The site on CyaY, an iron-sulfur cluster assembly protein from Moritella, posed a problem of mixed chemistry. It lay mostly across β-strands, where aliphatic and aromatic side chains stood among polar and charged ones, so a binder had to cover nonpolar surface without stranding the neighbouring hydrogen-bonding groups. All structures and effects on binding described here came from computation, not experiment.

Target: MTDSEFHQQVDELLISFEEIIDDSDVELDYENSNSILTLYCRDGSQIILNKQTPLHQIWVATKTNGHHFELIHDVWVDNRTQQVLSAVLTDAVKNQGGENVSF

Starting nanobody: EVQLVESGGGLVQPGGSLRLSCAASGRTSGTYMKGWYRQAPGKGRELVAGIFVTDDDTGYADSVKGRFTISRDNAKNTLYLQMNSLRPEDTAVYYCAFLTASLGRDYRSNTVYWGQGTLVTVSS

Co-folded model of the target and the binder:
Amino acid sequence: MTDSEFHQQVDELLISFEEIIDDSDVELDYENSNSILTLYCRDGSQIILNKQTPLHQIWVATKTNGHHFELIHDVWVDNRTQQVLSAVLTDAVKNQGGENVSF
Amino acid sequence: EVQLVESGGGLVQPGGSLRLSCAASGRTSGTYMKGWYRQAPGKGRELVAGIFVTDDDTGYADSVKGRFTISRDNAKNTLYLQMNSLRPEDTAVYYCAFLTASLGRDYRSNTVYWGQGTLVTVSS
């Protein structure tokens, strides 16, 4: 995967997460700036997704954990825990504010 | 505001070691990740190593994995990069960075604070 392909895939993915939030009734605000997507959770904490182009990874900081996701067979997977990005975000939003949104 | 000052760069032979330090001063609340980036001549700035503030989880670029170690000393508000088995391709200006986010729902700001950089030259 080239850096350009990585940029395109991640940008599209982050937009899809924003659209999911926009289409939902949940109390979850977000901001996308400088290749960082920040989710502002109901308990006042944040979830931060940071694009790391040289590594072809998405780095995610939740209230409790850091994660490094890489694309394996079209799925973003944490290479240490084998957790899937969409599931980690879904769980973190629920844990950090009680909102239910499926990414 | 946060100020970051790197030190520990210099000239070293291939196979050698260096330890970089990044002293932070000012208000560092809201920092969620700290990292070392590098910029070789004619290239963009790239992440070398990062550490998550909440759980100390670390990540490394493939080119340095197994050779470089990021660490921090919270009491001294200092970030370190131990660089072992240095290669000529590691030659670059190294920058530390503190990645911050807002602390509350009503204030939304993401800022990356950078140091001025420290030069590492690996040459025989």

Residues are numbered sequentially along each chain, not by an antibody convention. In the starting model, the binder's M33, L47 and F52 gathered around target W59, while binder D57 and R108 formed salt bridges with target R80 and D29. Each trial mutated the best design so far, the incumbent, and was judged against it.

The first trial combined Y32F in CDR1 with T54V in CDR2, and what the pair did was boost predicted binding. Y32 had rested on target I48 and A61 and hydrogen-bonded to N50; F32, lacking the hydroxyl, lay against I36, I48 and N50. V54 settled onto target T64 and N65, which threonine had only brushed, and binder N110 gained hydrogen bonds to target S33, N34 and I36. Neither mutation could be credited alone, and both were carried forward.

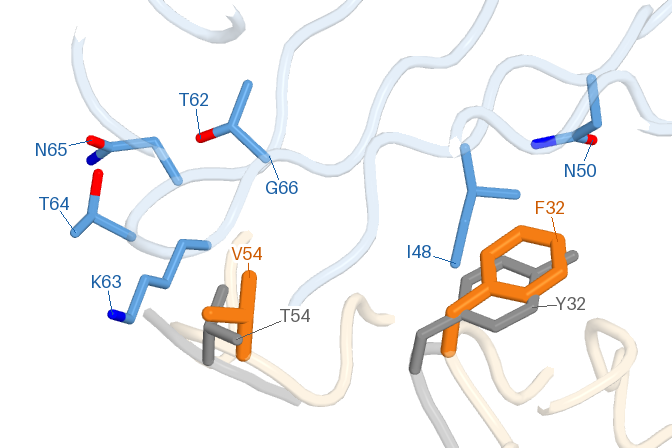
Y32F and T54V near target I48, N50 and T62 to G66, with old side chains gray, new ones orange and target residues blue. Here and below, any dashes link polar atoms that lie close in one sampled model; only those that persist from model to model count as bonds in the text.

F52M with D55T, both in CDR2, greatly weakened predicted binding. F52 had covered target W59, V60, A61, G66 and H68, while D55 had leaned on N65 and hydrogen-bonded to the G66 backbone. The variant could not be placed reliably, and this trial could not apportion the loss.

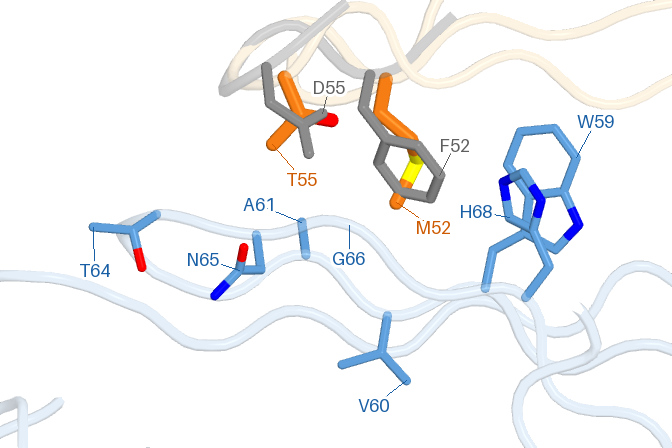
F52M and D55T with target W59 to A61, T64 to G66 and H68.

The F32V substitution reduced predicted affinity. Valine kept target I48 but lost I36 and N50, presumably for lack of reach. Although binder M33 picked up N50, binder D57 lost its hydrogen bond to target H68, and N110 lost those to S33 and N34.

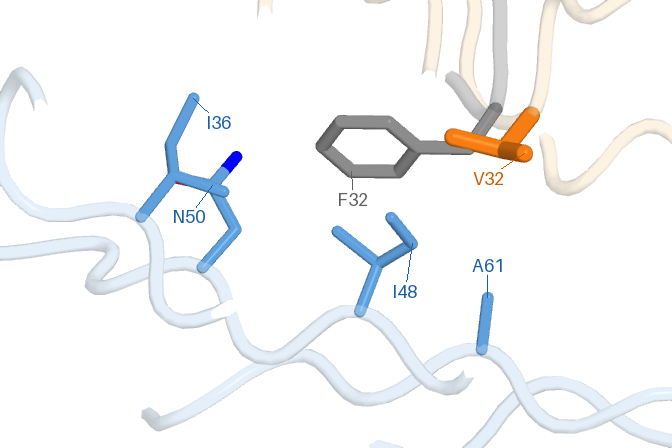
F32V with target I36, I48, N50 and A61.

N110A, in CDR3, was computed to be roughly affinity-neutral and was not kept. Asparagine's side-chain hydrogen bonds to target S33, T38 and the I36 backbone disappeared, but alanine still touched I36 and bonded through its own backbone to S33 and N34. These contacts, with a new hydrogen bond from binder S102 to target Y40, may have compensated.

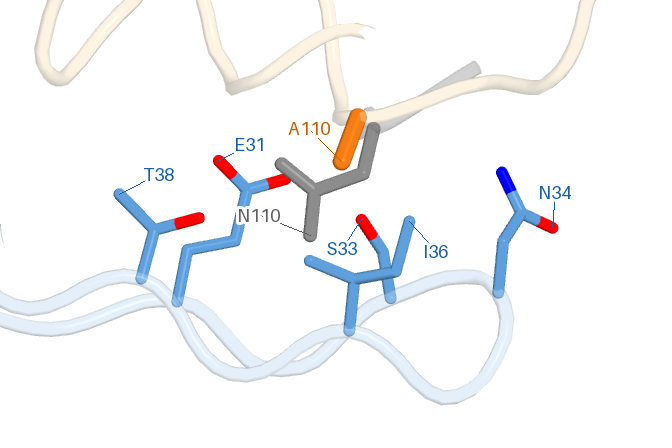
N110A with target E31, S33, N34, I36 and T38.

F52D gave what was predicted to be a far worse binder, with no dependable placement. A short carboxylate replaced the ring that had spread over target W59, V60 and A61, probably sacrificing nonpolar contact while introducing a charge costly to remove from water.

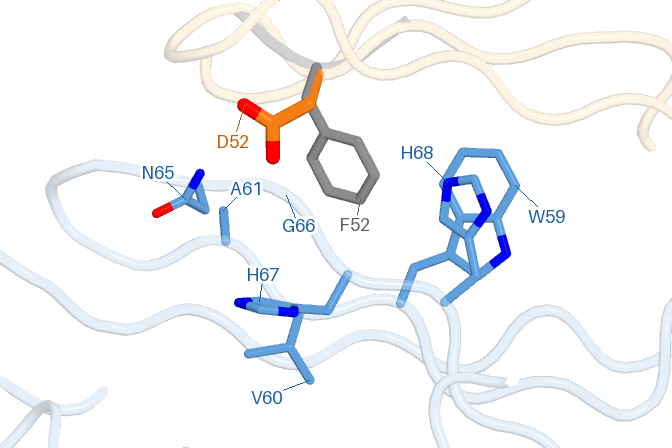
F52D, laid onto the earlier design's pose, with target W59 to A61 and N65 to H68.

According to the prediction, the variant carrying G50S in CDR2 and L103N in CDR3 bound far worse than the incumbent. G50 had only grazed target W59, as L103 had Y40 and Q46. Such light contacts did not explain the loss, and the variant yielded no trustworthy complex to inspect.

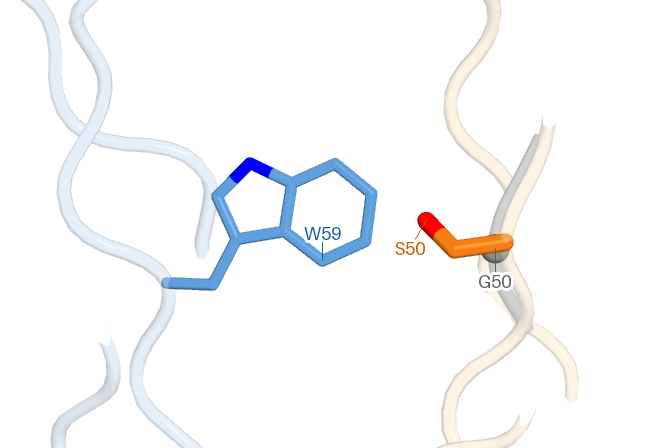
G50S with target W59.

What A101L and L103M did together in CDR3 was sharply reduce predicted binding, leaving the binder's position uncertain. A101 had sat against target I48, whereas L103 hardly met the target. Leucine may have been too bulky for alanine's place, but its effect was not isolated.

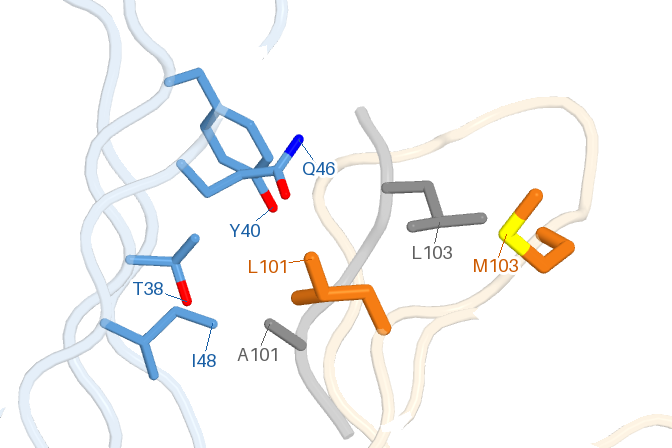
A101L and L103M with target T38, Y40, Q46 and I48.

F32W, paired with R108N in CDR3, weakened modelled binding. The larger ring retained target I48 and N50 but exchanged I36 for A61, and binder N110 lost hydrogen bonds to target S33 and I36. R108, which in this incumbent merely skimmed target E31, gave way to an asparagine without a lasting partner. Either mutation could have been responsible.

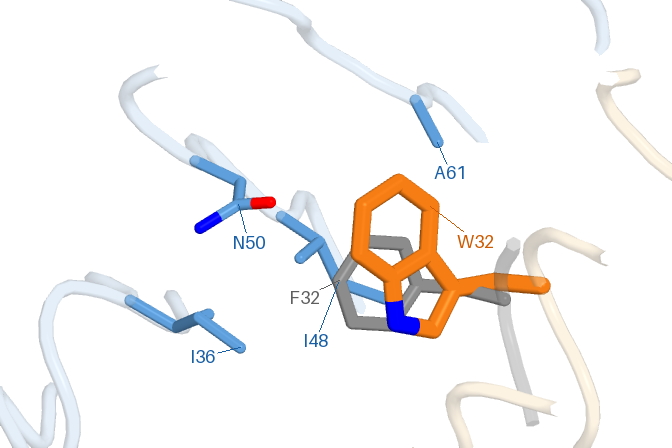
F32W with target I36, I48, N50 and A61.

The M33L substitution in CDR1 enhanced predicted affinity and joined the incumbent. Both side chains lay against target W59, so the contacts alone did not account for the gain. Leucine, branched and less flexible, may have fitted the indole at a smaller cost in conformational freedom.

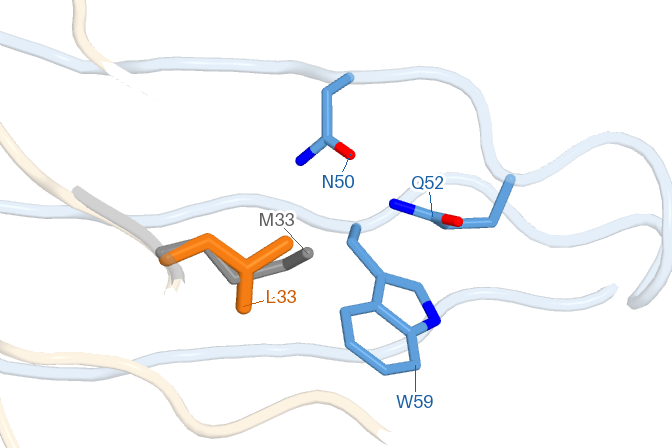
M33L with target N50, Q52 and W59.

D55N was computed to be affinity-reducing. Aspartate had pressed against target N65 and hydrogen-bonded to the G66 backbone; asparagine made only glancing contact with T64 to G66. Since the two are nearly the same shape, the loss suggested that this loop preferred the carboxylate, a stronger hydrogen-bond acceptor.

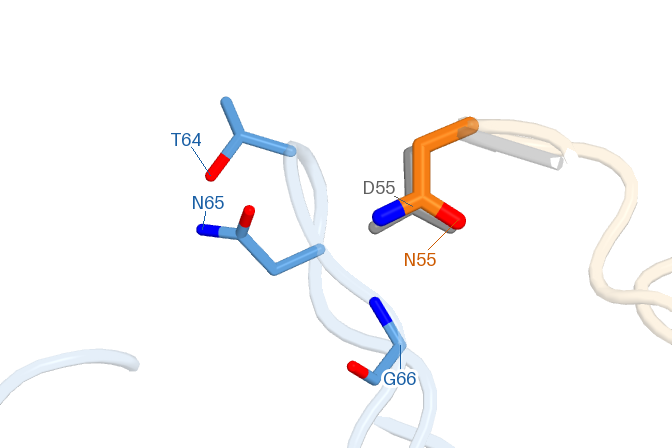
D55N with target T64, N65 and G66.

T58W, in CDR2, gave a worse binder in the model. The residue's backbone hydrogen bond moved from target H68 to R80, and the indole lay against that arginine. Such pairings are often favorable, but here the new contact apparently did not repay the rearrangement.

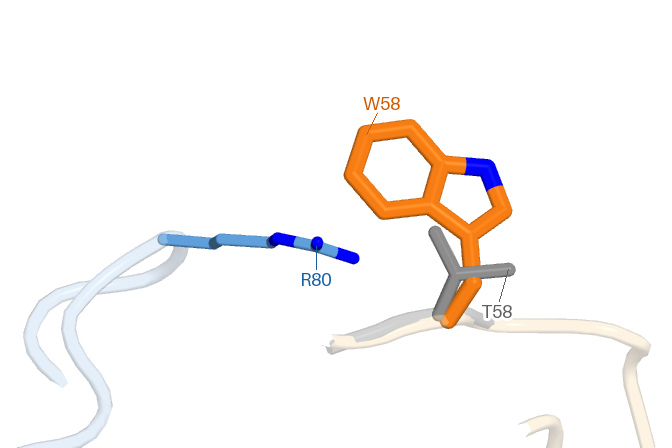
T58W with target R80.

According to the prediction, the D55T variant bound far worse than the incumbent, and no reliable complex emerged. Threonine, uncharged and branched close to the backbone, probably could not reproduce aspartate's hold on target N65 and G66. Changing both shape and charge thus seemed costlier than removing the charge alone.

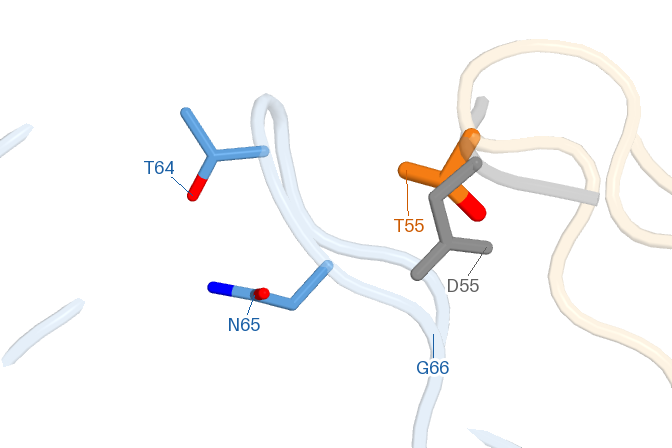
D55T with target T64, N65 and G66.

What L33D did was severely reduce predicted binding, with no convincing bound arrangement. Methionine and leucine had both offered target W59 a nonpolar surface. Aspartate would have set a strongly hydrated charge beside that ring, a likely reason for the loss.

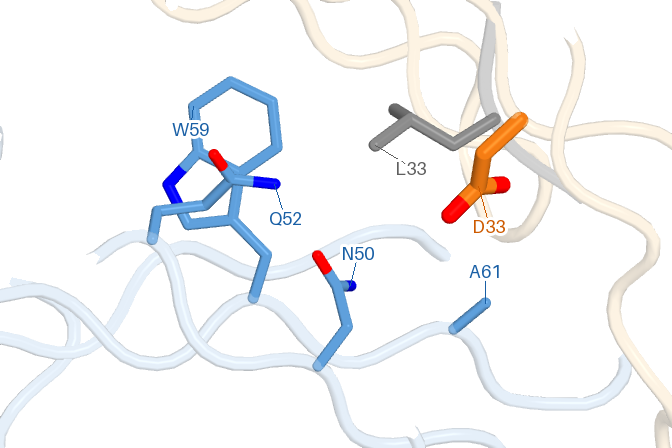
L33D, laid onto the earlier design's pose, with target N50, Q52, W59 and A61.

L103T improved predicted binding and was carried forward. Leucine had brushed target Y40 and Q46, and threonine brushed only Q46. The gains appeared elsewhere in CDR3, where binder L99, A101 and R108 came to rest on target I36, T38 and Y40, respectively. The smaller residue may have let the loop seat more closely.

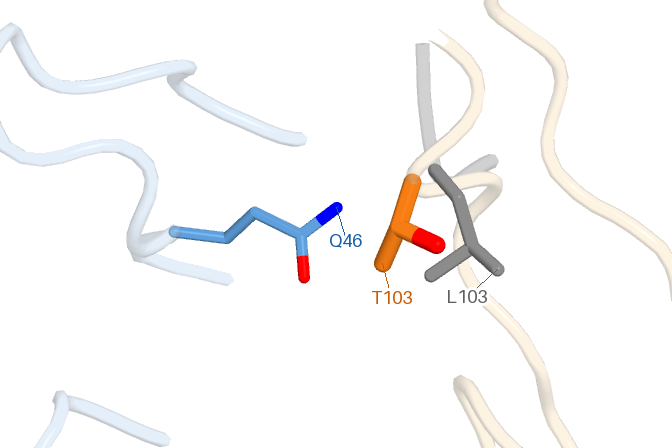
L103T with target Q46.

The F32H substitution greatly reduced predicted affinity. Like valine, histidine kept target I48 and lost I36 and N50, yet its penalty was larger. A ring alone was evidently insufficient, and the polar imidazole was probably ill suited to burial beside isoleucine.

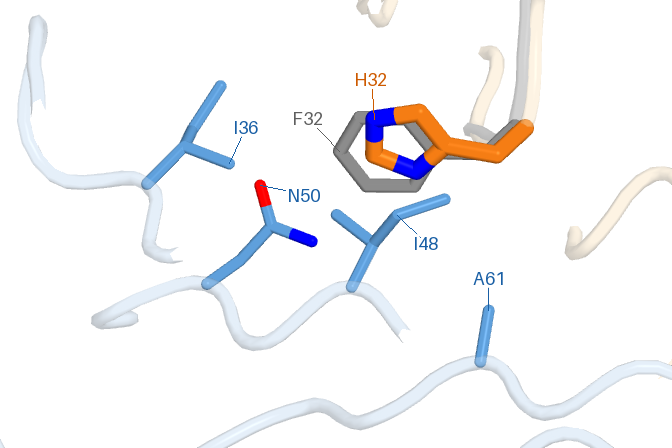
F32H with target I36, I48, N50 and A61.

L99F, in CDR3, was computed to be about affinity-neutral, and the incumbent stood. Leucine's packing against target I36 gave way to faint contacts with I36, N50 and Q52. Binder Y37 gained a hydrogen bond to target Q52, binder L47 moved from Q52 to P54, and F52 added target H67. Against this, binder A101 left target T38 and R108 lost its salt bridge with D29, so the changes appeared to cancel.

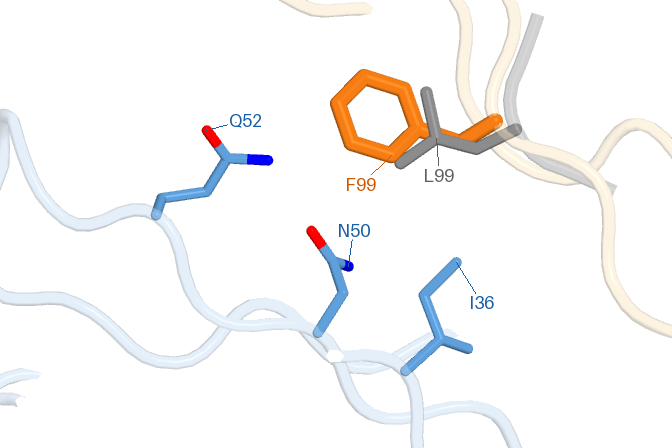
L99F with target I36, N50 and Q52.

According to the prediction, F52M on its own bound worse than the incumbent. Methionine preserved contact with target W59, A61 and G66 but gave up V60 and H68. Being nonpolar, it was apparently better tolerated than aspartate, though it lacked the breadth of the ring.

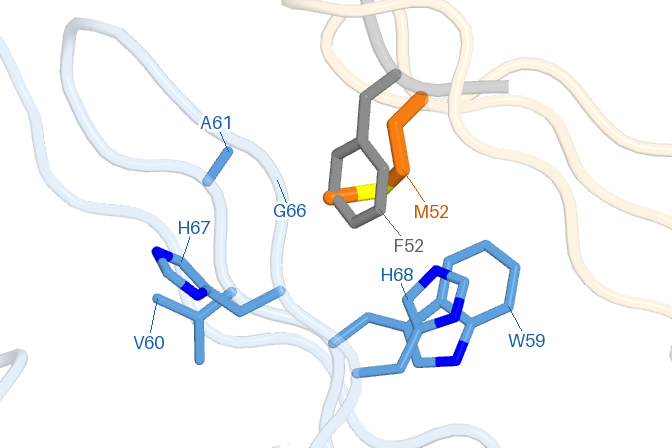
F52M with target W59 to A61 and G66 to H68.

The best design overall carried Y32F, M33L, T54V and L103T. It was predicted to bind far better than the starting nanobody, and its interface was modelled with confidence.

Final design: EVQLVESGGGLVQPGGSLRLSCAASGRTSGTFLKGWYRQAPGKGRELVAGIFVVDDDTGYADSVKGRFTISRDNAKNTLYLQMNSLRPEDTAVYYCAFLTASTGRDYRSNTVYWGQGTLVTVSS

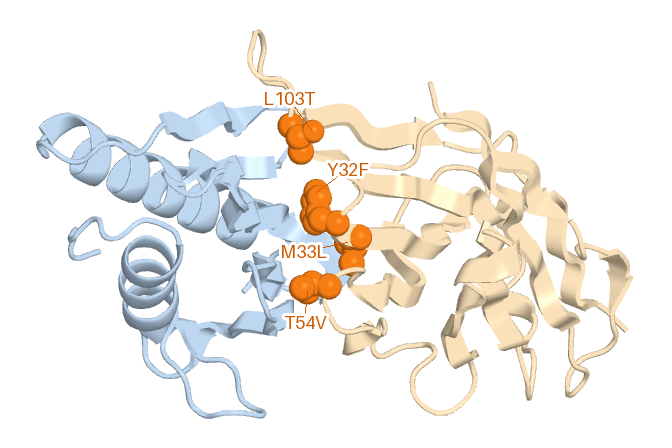
The whole final complex, with the target pale blue, the binder pale orange and the side chains changed by Y32F, M33L, T54V and L103T as orange spheres.

For this target, the predictions favored closely fitted nonpolar side chains on two patches of the strands. Target I36, I48 and N50 were best served by phenylalanine at binder position 32. The surface around target W59 called for leucine at 33 and a broad phenyl ring at 52, with framework L47 alongside. Around these patches, the predictions favored aspartate at binder position 55, facing the target's G66 backbone, and threonine over leucine at 103, apparently for the packing of neighbouring CDR3 residues. Binder V54 met target T64 and N65, and D57 and R108 supplied salt bridges, though none was tested alone. The side-chain hydrogen bonds of N110 appeared dispensable.

The changes to avoid, on these predictions, were a carboxylate at 33 or 52, a smaller or more polar residue at 32, loss of the ring at 52, and loss of the charge at 55. Added bulk brought no expected benefit at 58 or 99, nor in the paired mutations that enlarged 32 or 101.